A nanobody against the ribonuclease VapC

The surface this nanobody covers on VapC, a ribonuclease from Pseudomonadota, is mostly helical, with exposed hydrophobic side chains set among glutamates, arginines and polar loop residues. All the structures and binding changes described here are computational predictions, not experimental observations.

The target sequence is: MAYLIDTNVLCEQRKGPSADPGVQRFALRCEEEGDQPQISAISLGEIRYGIEKLRHRGDLPQADGLENWFAEVLFEYQNRVLPVDAEVAQLWGHLRVPHQQDPVDKLIAATAIAHGLTMVTRNVRHFQQAGLDIVNPFSN

The starting nanobody is: QLQLVESGGGLVQAGGSMRLSCAASRNDGIAIMGWHRQAPGKQRELVAKIRGSSTSFADSVKGRFTISRDNTKNTVYLQMNSLKVEDTAVYYCAALDSLDRRVYWGQGTQVTVSS

Computed backbone of the complex, before any changes:
Amino acid sequence: MAYLIDTNVLCEQRKGPSADPGVQRFALRCEEEGDQPQISAISLGEIRYGIEKLRHRGDLPQADGLENWFAEVLFEYQNRVLPVDAEVAQLWGHLRVPHQQDPVDKLIAATAIAHGLTMVTRNVRHFQQAGLDIVNPFSN
Amino acid sequence: QLQLVESGGGLVQAGGSMRLSCAASRNDGIAIMGWHRQAPGKQRELVAKIRGSSTSFADSVKGRFTISRDNTKNTVYLQMNSLKVEDTAVYYCAALDSLDRRVYWGQGTQVTVSS
């Protein structure tokens, strides 16, 4: 099974043994089945935004911790980061009508649709789209 | 400017073994070392990584490959046993430099497994 995980699932995996048990089971199952989930380039942007907000507020220890983790993500996901190309961008435009809310989430959804991937997210409501399979890995 | 030099590739028959080495230009400030591979017509994939004493492997190589790091030689090793034709790829050493938070790559070494 081919998966696209959203930014929140990726960030939850950062917690390691402290992560949500369902997210841990999803990661373990992917490892056992030889599935390597993909991520959107937009998720890299969301993580960078979070780091820059912490720096702006002066929370440098937290920002540095996220920087170290982000570098590890890039090491892990070297060729599993999906770009926003013309096809994805046009699908994104379609998804924003009639419901304009959550445009970043819809851009990630458009990426999953364009690549035929199952979307892995906690926020199933945000990703309810025709032609998109969704899995919520969280326990609750 | 971390530099990585791979060695040990070549031709091997299926069922055989091979050991890859990757020497780093320094030993301090390297958080993770590991190996990716790229088969013809396929995307590059993570094969194995080592962080301190913790190791991780792609499922396709689990039980057949091991990874170790010799800090006295600034070298990481990938021991590949029970090789299959499917393991044919260019293998790239990679390292995460914790000092500048960048990933550095070797030039790659070809591993060819014949039936």

Numbering runs sequentially along each chain and follows no antibody scheme. In the starting model, the binder's I32, H36, K49, A94 and V103 gather around target F75, while its K49 and R51 form salt bridges to target E76 and E72, respectively. Every swap is made in the binder, and each variant is compared with the current lead, initially this starting design.

Affinity for VapC following G34Y is predicted to decrease. This CDR1 glycine only grazes target F75, and with tyrosine in its place the binder cannot be positioned reliably. A large ring may crowd the space that F75 occupies.

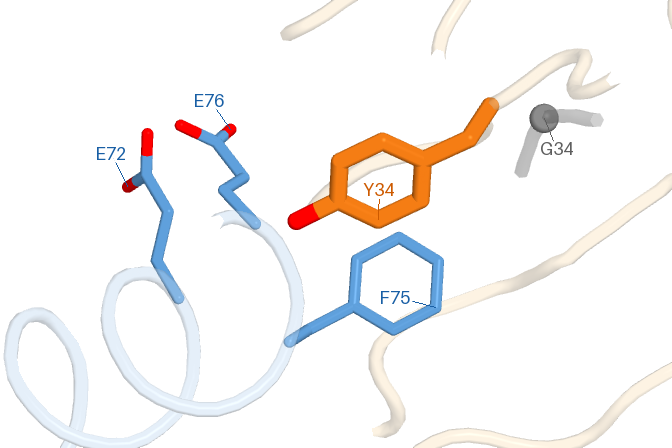
G34Y is shown with the old residue in gray, the new one in orange, and target E72, F75 and E76 in blue. Each close-up shows one of several predicted models, with close polar atoms joined by dashes; only those that persist from model to model count as bonds in the text.

If the binder undergoes I32V, its complex with the target is expected to form about as readily. Valine lies against target E72 and F75 just as this CDR1 isoleucine does, so a slightly smaller branched hydrophobe seems adequate. The current lead keeps isoleucine.

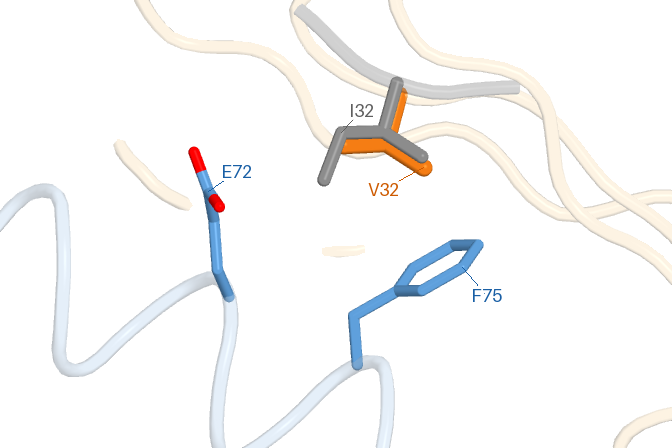
I32V is shown beside target E72 and F75.

When I32N and R101I are introduced together, predicted binding is weakened. The first puts a polar amide where isoleucine meets target E72 and F75. The second removes a CDR3 arginine that forms a salt bridge to target D64 and a hydrogen bond to N68. No dependable model of the complex emerges, and either swap could be responsible.

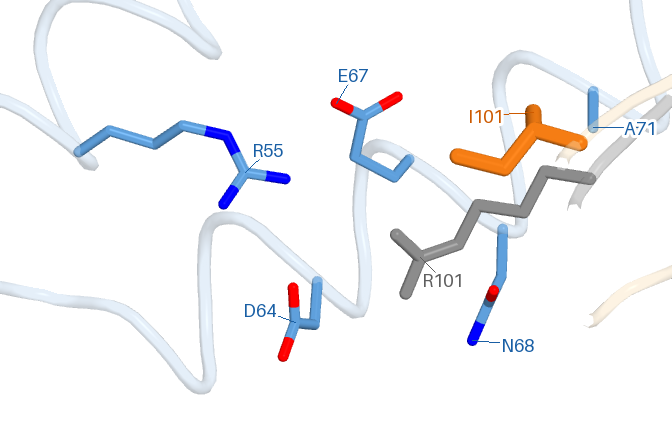
R101I is overlaid on the earlier design's pose, with target R55, D64, E67, N68 and A71.

With I32V and A95K installed, the nanobody is predicted to be an inferior binder. A95 in CDR3 makes only glancing contact with target F75, and the variant's placement is too uncertain to assign new contacts. Since I32V alone changes little, suspicion falls on the long, charged lysine.

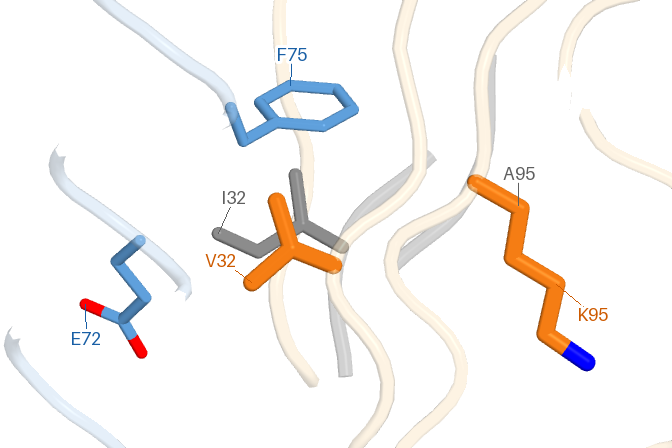
I32V and A95K are shown with target E72 and F75.

For R101T, computed binding to the target is higher. Arginine pairs with target D64 and contacts E67 and N68, but it also sits near the positive charge of target R55. Threonine merely brushes target R48, E67 and L74. The interface shifts elsewhere too: binder I32 gains contact with target A71, and binder L46 with target F75 and E76. Meanwhile, the salt bridges from binder K49 to target E76 and binder K62 to target E31 disappear, and binder L96 leaves target E72. Relief of repulsion and the new packing may outweigh these losses. This variant becomes the current lead.

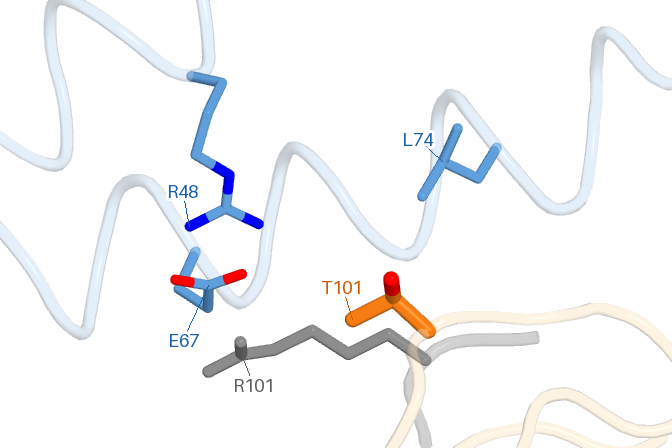
R101T is shown near target R48, E67 and L74, with the old binder overlaid on the new pose.

Modelled affinity following L96Y, with the current lead as reference, increases. This CDR3 leucine rests on target A71, L74 and F75, whereas tyrosine keeps to A71 and L74. Nearby, binder V103 reaches target L74, and binder W105 gains a hydrogen bond to target Q78. The broad ring probably suits this nonpolar patch of helix and may help seat its neighbours. Y96 is carried forward.

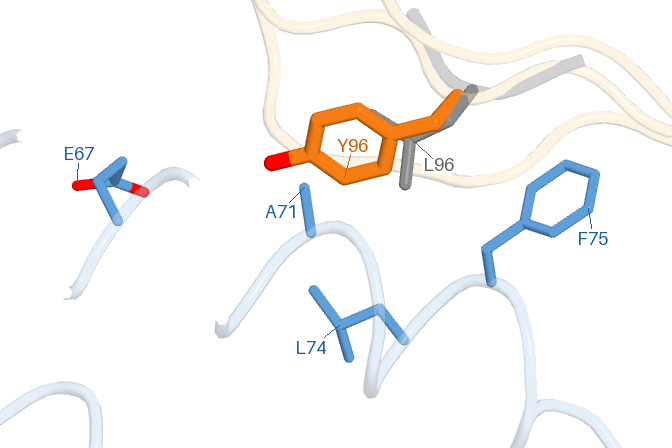
L96Y is shown with target E67, A71, L74 and F75.

If the binder undergoes G29N and T101R, the complex is predicted to form more readily. Position 29 in CDR1 has no persistent contact with the target as either residue. The restored arginine replaces threonine's light touch with a salt bridge to target E67 and packing against R48, although it lies near the like charges of target R48 and R55. Binder V103 loses target L74. Arginine thus has a different acidic partner than at the start, which may explain why it is now acceptable, but the gain cannot be assigned to either swap alone. Both enter the current lead.

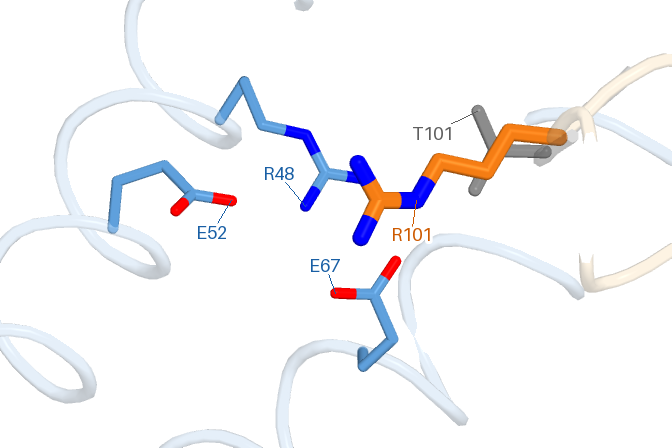
T101R is shown with target R48, E52 and E67.

When I32R is introduced into the current lead, predicted binding is greatly weakened. Isoleucine sits against target A71, E72 and F75, and the arginine variant has no well-defined bound position. Despite the nearby glutamate, this spot appears to need compact nonpolar packing more than another positive charge.

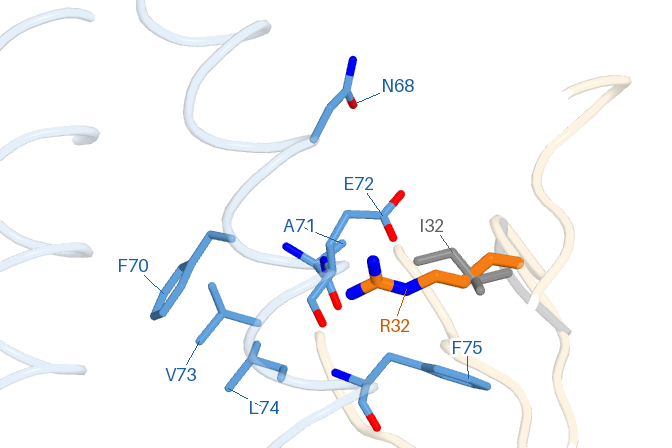
I32R is overlaid on the earlier design's pose, with target residues including A71, E72 and F75.

With M33L and Y96M installed, the nanobody is expected to prove a far inferior binder. Position 33 in CDR1 just skims target F75 before and after. Methionine at 96 still meets target A71 and L74, but the hydrogen bond from binder W105 to target Q78 is lost. That bond arrived with tyrosine, which suggests that a flexible chain cannot stand in for the ring, though M33L may also contribute.

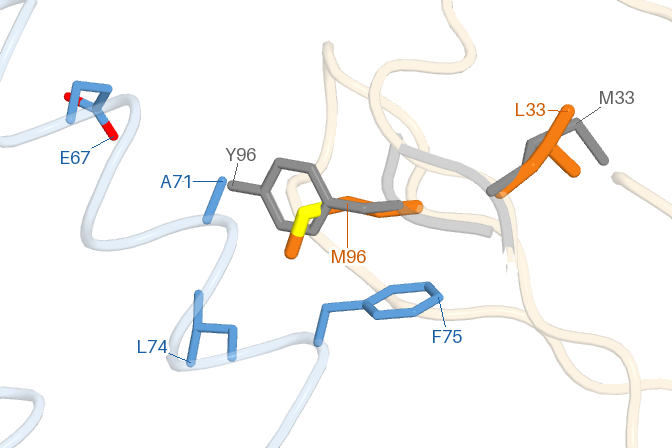
Y96M and M33L are shown with target E67, A71, L74 and F75.

For G34M, computed binding is much lower. Glycine's faint contact with target F75 gives way to a complex that cannot be modelled with confidence. Methionine is more pliable than tyrosine, so the difficulty at this position seems to go beyond the rigidity of a ring.

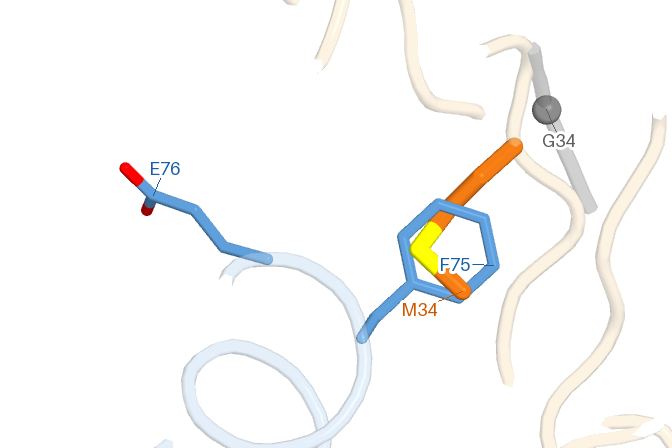
G34M is overlaid on the earlier design's pose, beside target F75 and E76.

Affinity following I32V and R101K, relative to the current lead, is predicted to decrease. Valine keeps target A71 and F75 but loses E72. Lysine stays against the like-charged target R48 without the compensating salt bridge to E67. Elsewhere, binder R51 trades its hydrogen bonds to target N68 for packing against E72, and binder V103 leaves target F75. Positive charge alone may be insufficient at 101, but I32V was neutral only in an earlier background and could share the blame here.

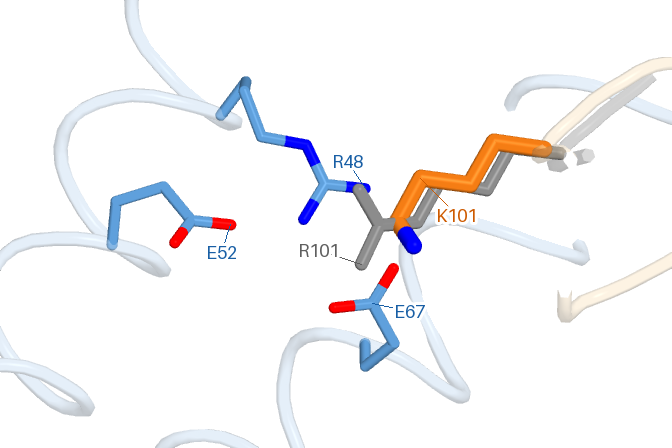
R101K is shown with target R48, E52 and E67.

If the binder undergoes G34A, the complex is expected to form far less readily. Only a methyl group is added where glycine grazes target F75, yet again no reliable binding geometry emerges. Together with tyrosine and methionine, this suggests either that there is no room for a side chain or that the backbone needs glycine's freedom.

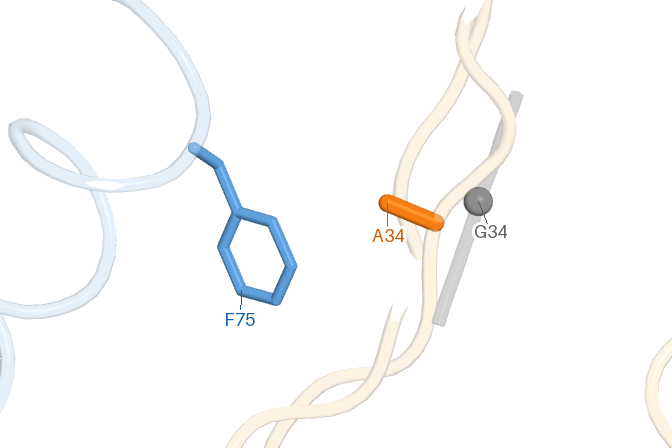
G34A is shown beside target F75.

When R101L is introduced into the current lead, modelled binding is weakened. Leucine only brushes target R48 and E67, giving up arginine's packing against the former and its salt bridge to the latter. In this background, those interactions seem to be worth more than relief from charge repulsion.

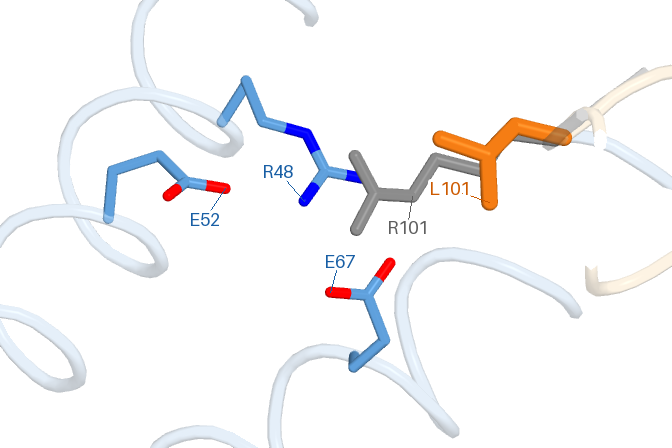
R101L is shown with target R48, E52 and E67.

With R101I installed on its own, the nanobody is predicted to be a poorer binder. Isoleucine makes marginal contact with target R48 and L74 and cannot replace the salt bridge to E67. As with leucine, a hydrophobic side chain appears to find little purchase on this charged edge of the site.

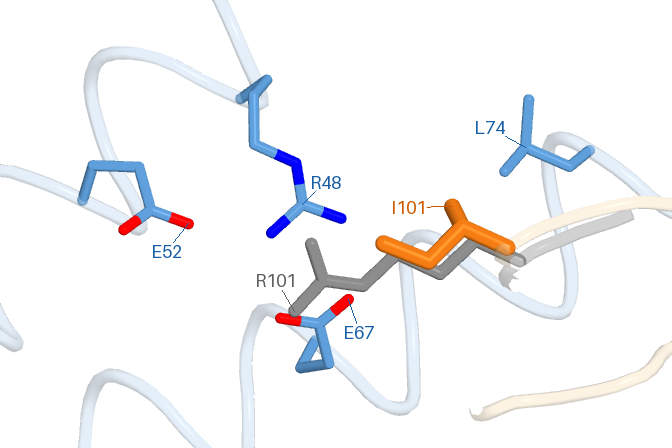
R101I is shown with target R48, E52, E67 and L74.

For A94K, predicted binding is much lower. This CDR3 alanine lies against target F75, and lysine keeps that contact while adding a hydrogen bond to the F75 backbone. However, binder H36 loses both its own hydrogen bond to that backbone and its packing against F75, and binder L46 loses target E76. The longer side chain seems to win its new bond by displacing more valuable framework contacts.

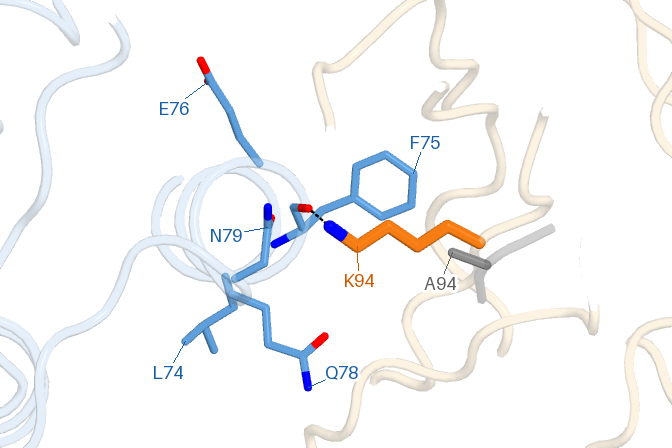
A94K is shown with target L74, F75, E76, Q78 and N79.

Computed affinity following S56G and L99R is essentially maintained. Neither position 56 in CDR2 nor position 99 in CDR3 makes lasting contact with the target before or after, which fits the lack of change. The current lead stays as it is.

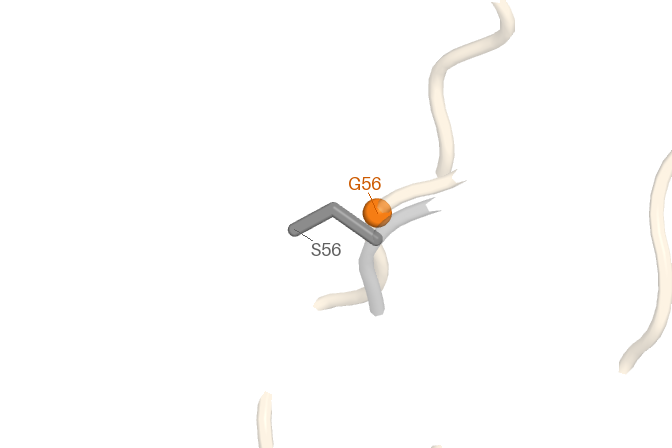
S56G is shown with no target residue close enough to be drawn.

The best design overall carries G29N and L96Y, with position 101 back at its original arginine after a spell as threonine. It is predicted to bind far better than the start, and its interface is modelled with confidence.

Its sequence is: QLQLVESGGGLVQAGGSMRLSCAASRNDNIAIMGWHRQAPGKQRELVAKIRGSSTSFADSVKGRFTISRDNTKNTVYLQMNSLKVEDTAVYYCAAYDSLDRRVYWGQGTQVTVSS

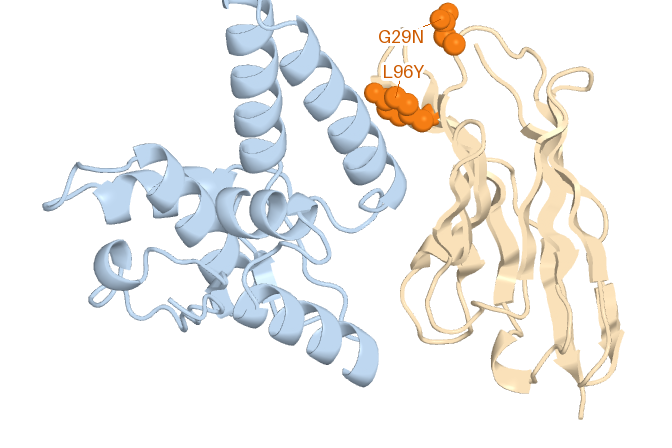
The whole final complex is shown with the target in pale blue, the binder in pale orange, and side chains that differ from the start as orange spheres.

What the predictions favor is a close-fitting, largely nonpolar cradle for target F75, built from the binder's I32, H36, L46, A94 and V103 along with K49. Position 32 suits a compact branched hydrophobe, 34 should stay glycine, and 94 and probably 95 are best left small. Beside this cradle, tyrosine is preferred at binder position 96 over target A71 and L74, accompanied by a hydrogen bond from binder W105 to target Q78.

Around that core, the models favor charges with well-placed partners. Binder K49 and R51 pair with target E72, although no swap tests them. At binder position 101, arginine beats leucine and isoleucine when it can reach target E67, while threonine does better than arginine in the starting background. The things to avoid are added bulk at 34, long charged side chains at 32, 94 or 95, and swaps that gain a local contact by pulling the framework away from target F75.